A phenylalanine on a β-strand lay at the centre of the site addressed on the target, the cell shape determination protein CcmA from Thermohalobacteraceae. The binder was a nanobody, mutated in successive trials that were each compared with the running best. All structures and binding effects were computational predictions, and nothing was measured experimentally. Residues were numbered sequentially along each chain, not by an antibody scheme.

Target sequence: MSKSKSLMVLEKNALFQGTLNASGDIKINGIFKGDIYSANNVYISSTGKIIGNVEADNIIINGEVNGNIKAKTKIHLTENSILTGDIITKKFIIDRGAFFNGKCKRIN

Starting nanobody: EVQLVESGGGLVQTGDSLRLSCAASGSSPNFYNMAWFRQAPGKQRELVARVRPGKKNNYADFAKVRFTISRDTAKQTVYLQMSSLRPEDTAVYYCAVTYNNGSYWGQGTQVTVSS

A model of the two together, with the target as the first chain:
């Protein structure tokens, strides 16, 4: 039935300012200023930069995020990631090379 | 324990140059990444530049032309050469490094650029 999910993409050289609320996946390759809400996954690529808050089921960061992050299931900071802000999540994975400056609160 | 000491900050005029340096002290291993961040009043901390093993240096857009990051691995020291400074570059500049699964941050050095 639903074997694939919708994907919204902010492209590499794009800048968006505002609030994004989506039921499906979101991929950020450009600059996003504001808040992002997804019922599913958010991916910030190595060219992606978020200034604002992100809330989703899973959040995978390979780029830069300035703001607070909440994931129902998992936050994964990959080796290229830079996160300044606090996180709330059930599972937190941080790879070698990731810069993290903030507090982590684990949830059940 | 990793200790980072930044130096080279100060008060300068628009158009001036500054060189920041950051030395690791103590019994320090080879760091994986080294970087400079900055935090202006009322803003969140942001990347300025970083050095990664085997990769080109990574610069924020505002820094690509005017700033150069370099490292001296033997001295475990990272530098930030800043030129054509502008009032919007006014910030506390932080040195940061990564080792294993951790990141380590200096106390910061103030750079103030007057018009």
């Amino acid at each position: 039935m639903s074997k694939s999910k919708s994907l919204m993409v902010l492209e590499k050289n794009a800048l968006f300012q505002g609030t994004l609320n989506a039921s499906g996946d979101i991929k950020i390759n450009g600059i996003f200023k504001g808040d992002i809400y997804s019922a599913n996954n958010v991916y910030i690529s190595s060219t992606g930069k978020i200034i604002g808050n992100v809330e989703a089921d899973n959040i995978i960061i390979n780029g830069e995020v300035n703001g607070n992050i909440k994931a129902k299931t998992k936050i994964h900071l990959t080796e290229n990631s830079i996160l300044t802000g606090d996180i709330i999540t059930k599972k937190f994975i941080i790879d070698r090379g990731a810069f993290f400056n903030g507090k982590c609160k684990r949830i059940n | 324990e990793v200790q980072l000491v930044e130096s080279g900050g100060g008060l300068v005029q628009t158009g001036d140059s500054l060189r920041l340096s950051c030395a690791a002290s103590g019994s320090s291993p080879n760091f994986y990444n080294m970087a400079w961040f900055r935090q202006a009043p009322g803003k969140q901390r942001e990347l300025v530049a970083r050095v990664r093993p085997g990769k080109k240096n990574n610069y924020a857009d505002f820094a690509k032309v005017r700033f150069t990051i370099s490292r001296d691995t033997a001295k475990q020291t990272v530098y930030l050469q800043m030129s054509s400074l502008r009032p919007e570059d006014t910030a506390v500049y932080y040195c940061a490094v990564t080792y294993n699964n951790g990141s380590y941050w200096g106390q910061g050095t103030q750079v103030t650029v007057s018009s």

In the starting model, that phenylalanine, target Phe99, was surrounded by binder Asn33, Ala35, Phe37, Ala96, Thr98, Ser103 and Trp105. The binder's CDR1 lay against the target loop at Arg96 and Gly97, its CDR2 reached target Asn80 and Ile82, and its framework extended to target Asn66.

Trial 1 combined Val97Leu and Ser103Ala in CDR3. Val97 had grazed target Phe99, while Ser103 had rested against that ring and hydrogen-bonded to the backbone of target Phe100. The predicted affinity conferred by the pair trailed that of the running best by a wide margin. No reliable binding geometry emerged. Removal of the serine hydroxyl was a plausible cause, although the two mutations were not separated.

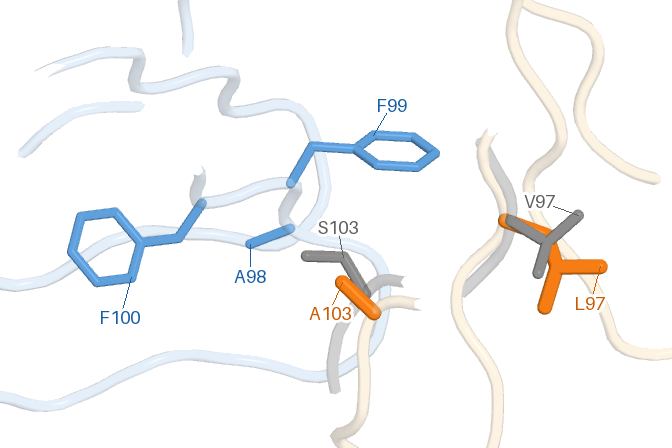
Ser103Ala and Val97Leu near target Ala98, Phe99 and Phe100, with old side chains in gray, new ones in orange and target residues in blue. In every panel, a dashed line is a polar contact in that particular model; the discussion ignores those that don't recur across predictions.

Trial 2 introduced Ala96Tyr at the base of CDR3, where the alanine methyl had touched target Phe99. Against the target, the mutation made for a much worse predicted binder. The complex could not be modelled with confidence, possibly because a tyrosine ring did not fit in a space shared with Phe99.

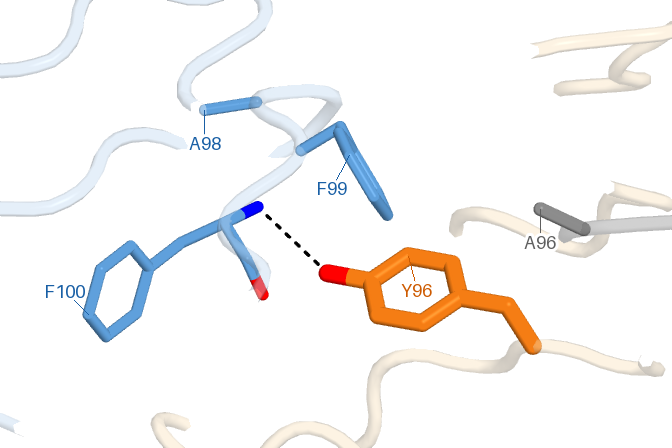
Ala96Tyr beside target Ala98, Phe99 and Phe100.

Trial 3 tested Ser103Thr alone, at the serine that contacted target Phe99 and the Phe100 backbone. In comparison to the running best, this binder showed a large loss of predicted affinity, and its placement became uncertain. Threonine retained a hydroxyl, so that group alone was apparently insufficient. The added methyl may have crowded the target strand or turned the hydroxyl away.

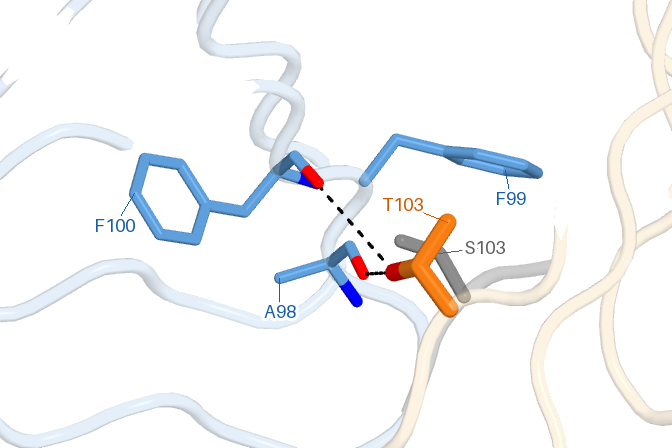
Ser103Thr beside target Ala98, Phe99 and Phe100.

Trial 4 paired Val97Tyr with Asn100Trp in CDR3. Val97 had made only slight contact with target Phe99, as had Asn100 with target Arg96 and Gly97. The pair was a large loss for computed binding, and no dependable complex was obtained. Two large aromatics may have distorted the loop, but the sparse original contacts offered no clear explanation.

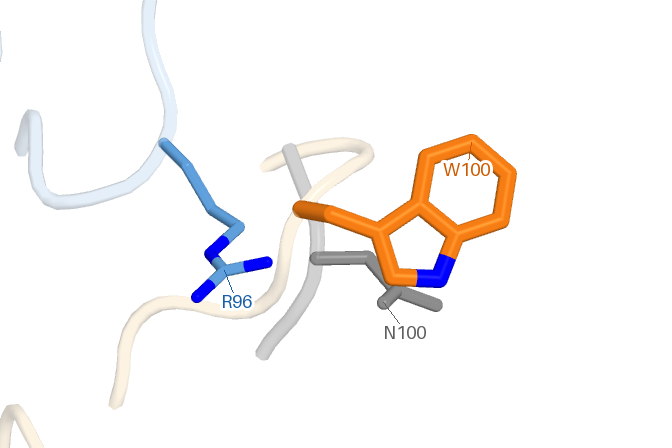
Asn100Trp near target Arg96.

Trial 5 combined Arg50Tyr in CDR2 with Thr98Lys in CDR3. Arg50 had hydrogen-bonded to the backbone of target Asn80 and leaned on Ile82, and Thr98 had lain against target Gly97 and Phe99. In this variant, the binder's modelled hold on the target was far weaker, with no well-defined orientation. A long, charged lysine probably suited the nonpolar surface poorly, though the tyrosine could also have been responsible.

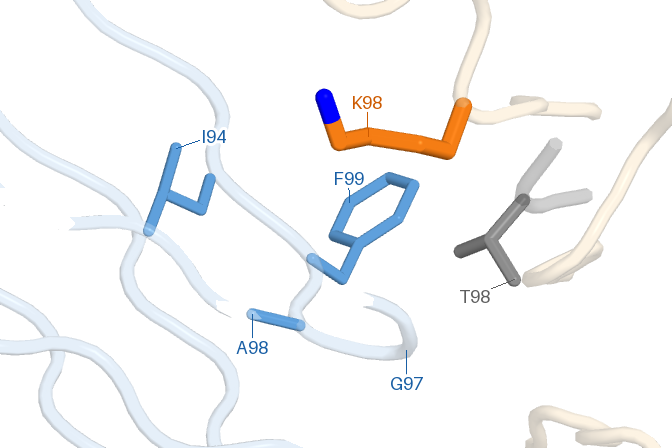
Thr98Lys among target Ile94, Gly97, Ala98 and Phe99.

Trial 6 made the small mutation Ala96Ser, again at the methyl touching target Phe99. With it, the binder was expected to bind far less tightly, and no convincing complex formed in the model. Since both serine and tyrosine had been unfavorable, the position appeared to tolerate neither added volume nor a buried hydroxyl.

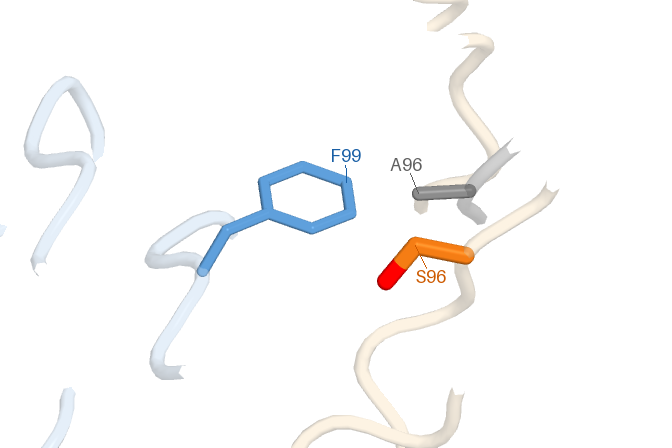
Ala96Ser beside target Phe99.

Trial 7 introduced Thr98Asn and Ser103Asn. Both original residues had touched target Phe99, with Thr98 also meeting Gly97 and Ser103 bonding to the Phe100 backbone. The computed affinity conferred by the pair trailed that of the running best. The asparagines kept those contacts and added hydrogen bonds to the target backbone, Asn98 at Gly97 and Ala98, and Asn103 at Ala98. However, binder Asn101 lost its bond to the backbone of target Ile94, and binder Trp105 left Phe99. The new bonds apparently did not compensate for the disturbed neighbors.

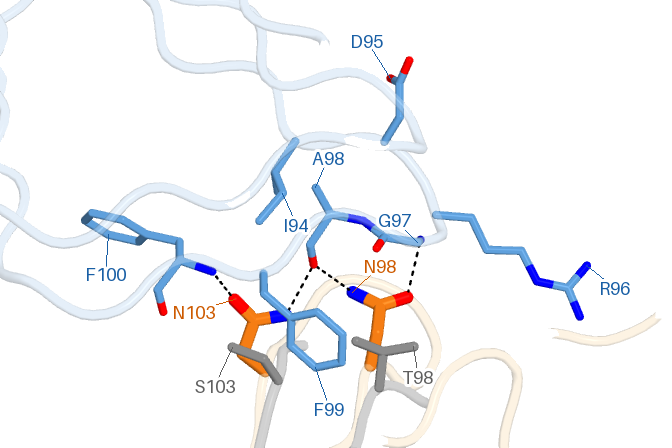
Thr98Asn and Ser103Asn along the target segment from Ile94 to Phe100.

Trial 8 combined Tyr32Asp in CDR1 with Ala96Leu. Tyr32 had covered target Arg96 and Gly97, and Ala96 had touched target Phe99. Together they made for a much worse predicted binder, which could not be placed reliably. Aspartate might have paired with the arginine but lacked the ring's broad surface, and leucine again enlarged binder position 96. Either could have accounted for the result.

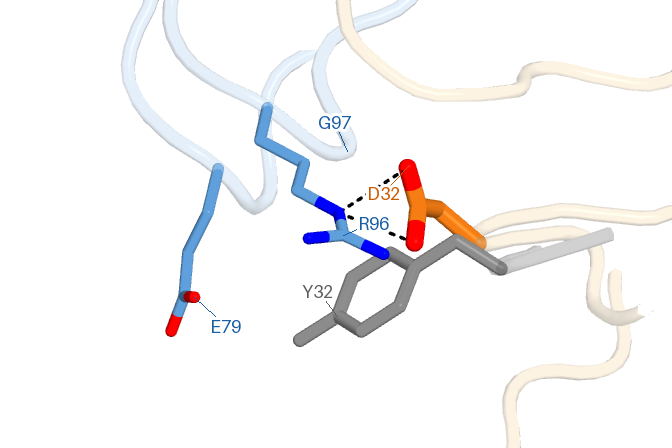
Tyr32Asp near target Glu79, Arg96 and Gly97.

Trial 9 paired Lys55Thr in CDR2 with Val97Leu. Lys55 had no persistent target contact, and Val97 only brushed target Phe99. In comparison to the running best, the binder showed a loss of predicted affinity. Thr55 remained clear of the target, Leu97 still only brushed Phe99, and binder Ser103 gained a bond to the backbone of target Ala98. These contacts did not explain the loss. Leu97 was nevertheless compatible with a defined complex, which pointed indirectly to Ser103Ala in trial 1.

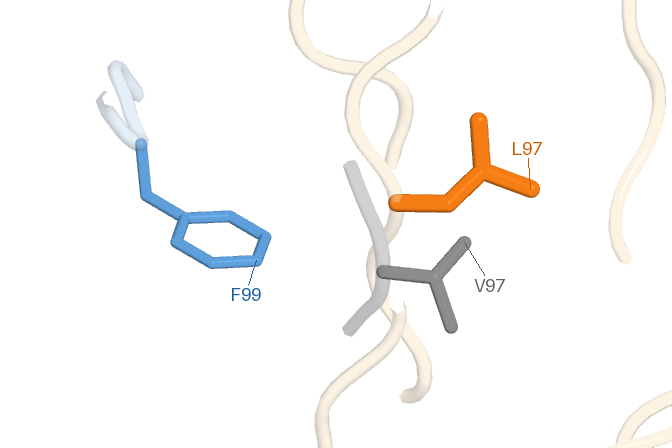
Val97Leu near target Phe99.

Trial 10 tested Asn33Thr in CDR1, where the asparagine had hydrogen-bonded to the backbone of target Gly97 and touched Phe99. The mutation was a gain for predicted binding and was carried forward in the new running best. Thr33 kept the Phe99 contact without the Gly97 bond. Its compact, methyl-bearing side chain probably fitted the aromatic ring better than an amide did.

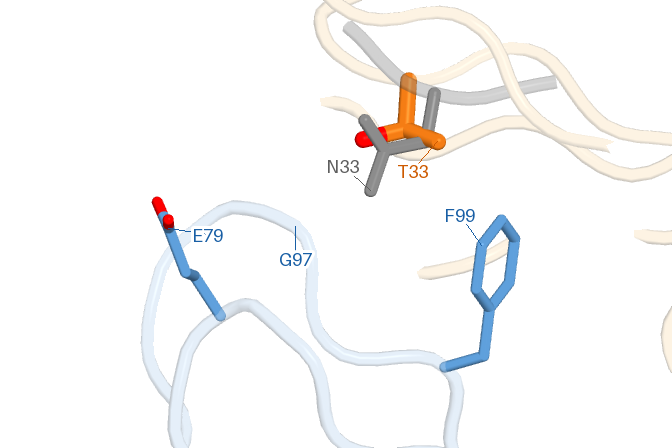
Asn33Thr near target Glu79, Gly97 and Phe99.

Trial 11 combined Arg52Ser in CDR2 with Asn101Tyr in CDR3. In the running best, Arg52 hydrogen-bonded to target Asn80, and binder Asn101 only grazed target Ile94. In this variant, the binder's computed hold on the target was weaker. Ser52 made no lasting contact, and Tyr101 came no closer to engaging Ile94. A hydrogen bond thus seemed to have been given up without any return in packing.

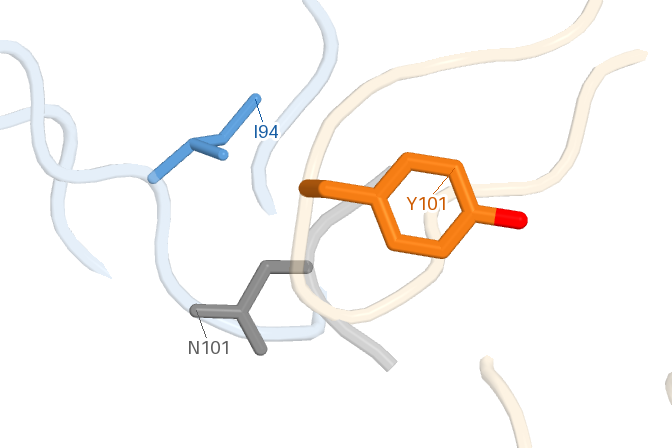
Asn101Tyr near target Ile94, with the old binder laid onto the new pose.

Trial 12 removed two side chains through Arg50Gly and Ala96Gly. Arg50 had lain against target Asn80 and bonded to its backbone, while Ala96 had touched target Phe99. With both mutations, the binder was expected to bind more tightly, and both were carried forward with Thr33.

The binder shifted on the target, leaving Gly50 in faint contact with Phe99 and Gly96 with no stable contact. Binder Tyr32 moved off target Gly97 and onto Ile94 and Asp95, while Thr33 gained contact with Gly97. Binder Phe37 left target Phe99, and Arg52 lost its bond to target Asn80. The vacated space probably allowed a better seating around Phe99, although neither glycine could be credited individually.

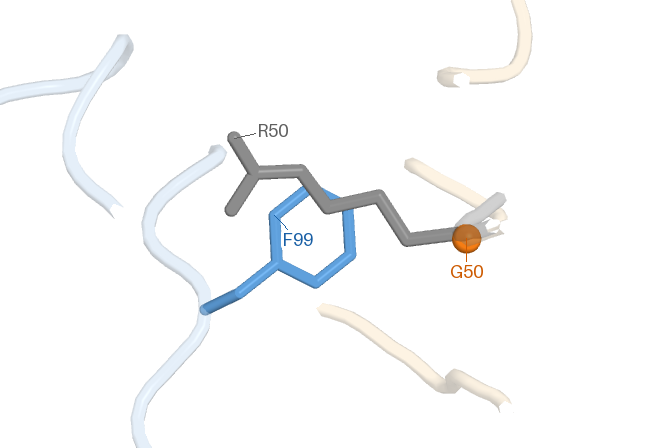
Arg50Gly near target Phe99, with the old binder laid onto the new pose.

Trial 13 introduced Gly102Tyr in CDR3, where the glycine had lightly touched target Ile94 and Phe100. The predicted affinity conferred by the mutation fell far below that of the running best. Tyr102 merely skimmed Ile94. Binder Arg52 and Asn101 gained bonds to the backbone of target Glu79 and Ile94, respectively, but binder Thr98 lost its bond to the target Phe100 backbone. Binder Tyr32 also left target Ile94, and Arg45 left target Thr84. The loop may have needed glycine's backbone freedom to lie along the target strand.

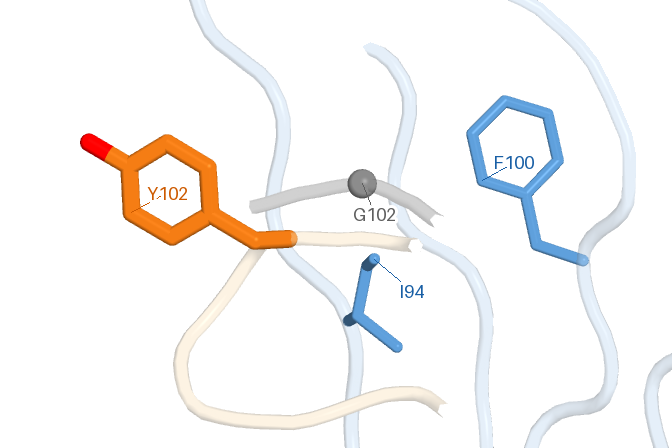
Gly102Tyr near target Ile94 and Phe100.

Trial 14 tested Thr33Val. In the shifted complex, Thr33 touched target Gly97 and Phe99 and hydrogen-bonded to the Ala98 backbone. Against the target, the mutation made for a much worse predicted binder. Valine preserved both packing contacts but lacked the hydrogen bond. Because the two residues were nearly identical in shape, the comparison implicated the threonine hydroxyl.

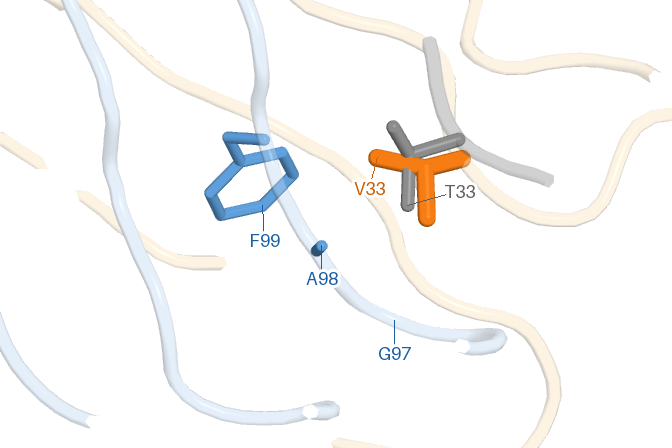
Thr33Val beside target Gly97, Ala98 and Phe99.

Trial 15 placed Thr33Leu at the same position, next to target Gly97, Ala98 and Phe99. In comparison to the running best, the binder showed a large loss of computed affinity. It shifted again, with Leu33 against target Ile82 and Phe99 and no bond to Ala98. Binder Tyr32 slid from target Ile94, Asp95 and Arg96 to Gly97, while binder Phe37 met target Phe99 and Leu47 met target Glu64. Extra hydrophobic bulk appeared to displace CDR1 without replacing its polar anchor.

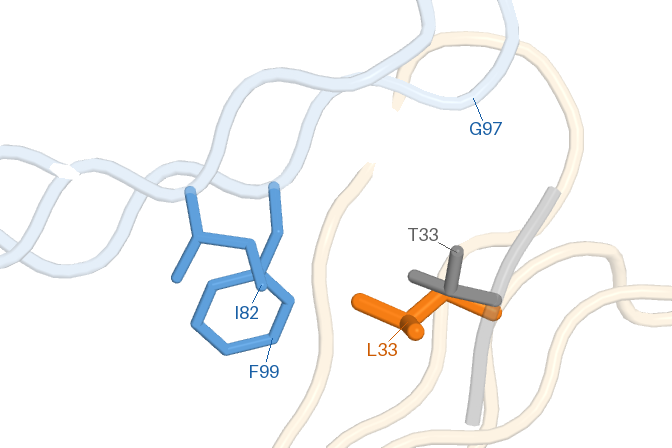
Thr33Leu near target Ile82, Gly97 and Phe99, with the old binder laid onto the new pose.

Trial 16 combined Tyr32Lys with Gly50Ala. Tyr32 had spanned target Ile94, Asp95 and Arg96, and Gly50 had been at the edge of contact with target Phe99. The pair was a large loss for predicted binding and yielded no trustworthy geometry. Lysine removed the ring and brought positive charge near target Arg96, while alanine may have intruded on the room around Phe99. Their effects could not be distinguished.

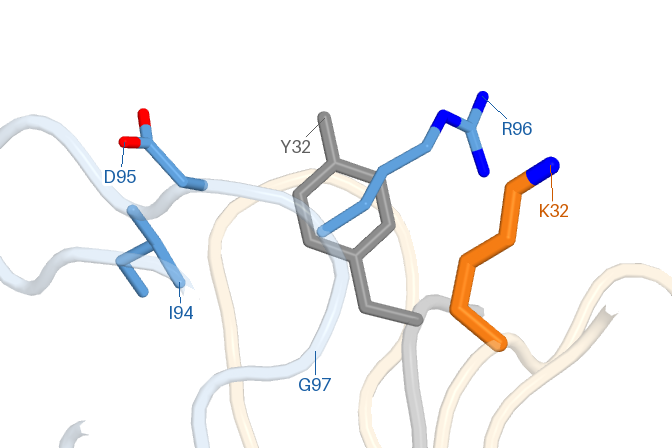
Tyr32Lys near target Ile94, Asp95, Arg96 and Gly97, with the variant laid onto the earlier design's pose.

Trial 17 paired Asn100Gln with Gly102Leu in CDR3. Both original residues had grazed target Ile94, and the glycine had also grazed target Phe100. In this variant, the binder's modelled hold on the target was far weaker. Gln100 stayed marginal, and Leu102 found no steady partner. Binder Tyr32 left target Asp95, and Thr98 lost its bond to the target Phe100 backbone. That bond had also disappeared with Gly102Tyr, suggesting a shared effect of replacing the glycine.

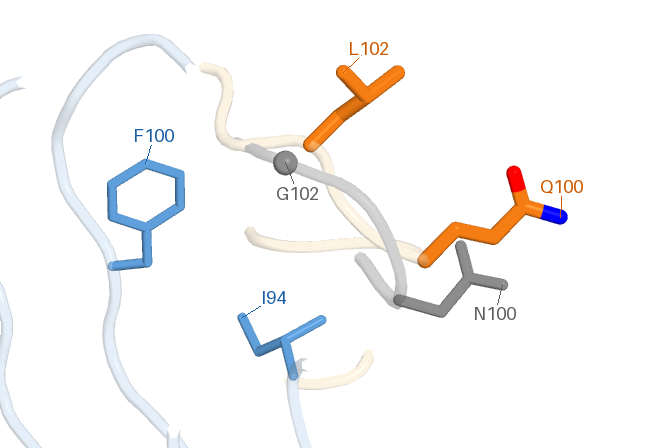
Gly102Leu and Asn100Gln near target Ile94 and Phe100.

Trial 18 applied Thr98Asn and Ser103Asn to the shifted complex. Here Thr98 touched target Ile94 and bonded to the Phe100 backbone, while Ser103 rested on target Phe100 and bonded to its backbone and that of target Gly102. With the pair, the binder was expected to bind far less tightly, and no credible complex remained. The penalty exceeded that in trial 7, perhaps because the longer amides could not reproduce the close backbone bonding of the two short hydroxyl residues.

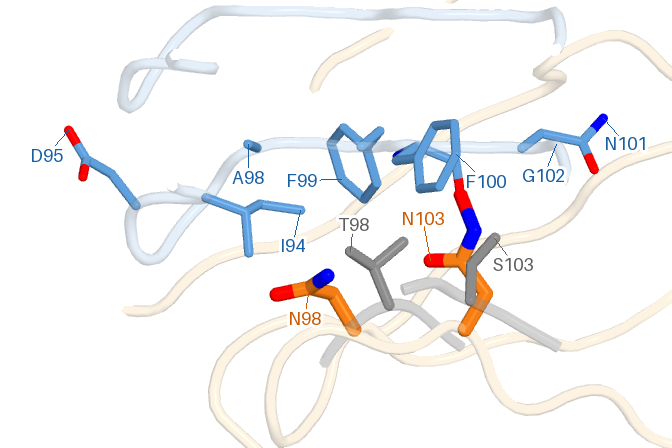
Thr98Asn and Ser103Asn near target Ile94, Asp95 and the segment from Ala98 to Gly102.

The best design overall was that of trial 12, carrying Asn33Thr, Arg50Gly and Ala96Gly. Its predicted binding was far better than that of the starting nanobody, and its interface was modelled with moderate confidence.

Final nanobody: EVQLVESGGGLVQTGDSLRLSCAASGSSPNFYTMAWFRQAPGKQRELVAGVRPGKKNNYADFAKVRFTISRDTAKQTVYLQMSSLRPEDTAVYYCGVTYNNGSYWGQGTQVTVSS

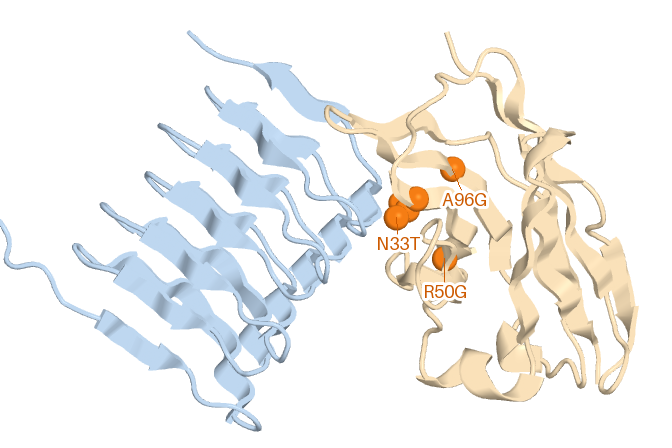
The whole final complex, with the target in pale blue, the binder in pale orange and side chains that differ from the start as orange spheres.

Taken together, the predictions favored a binder that left room for target Phe99 and hydrogen-bonded to the backbone on either side of it. Binder Thr33, Ala35, Arg52 and Asn58 surrounded the ring, with glycines at positions 50 and 96 favored as a pair. Position 33 was best served by threonine, which combined compact packing with a bond to target Ala98. The short hydroxyl residues Thr98 and Ser103, joined by Trp105, secured the backbone of target Phe100, and the Tyr32 ring covered target Ile94 to Arg96, although that tyrosine was never varied alone. At the margins, binder Lys55 formed a salt bridge with target Glu79, and framework Phe37, Gln44, Arg45 and Leu47 collectively engaged target Asn66, Ile82, Thr84 and Asn101.

The predictions disfavored anything larger than alanine at binder position 96, purely hydrophobic residues at 33, bulky replacements for binder Gly102, and every tested variant that replaced Ser103. On this target, they rewarded small, well-placed side chains over added bulk.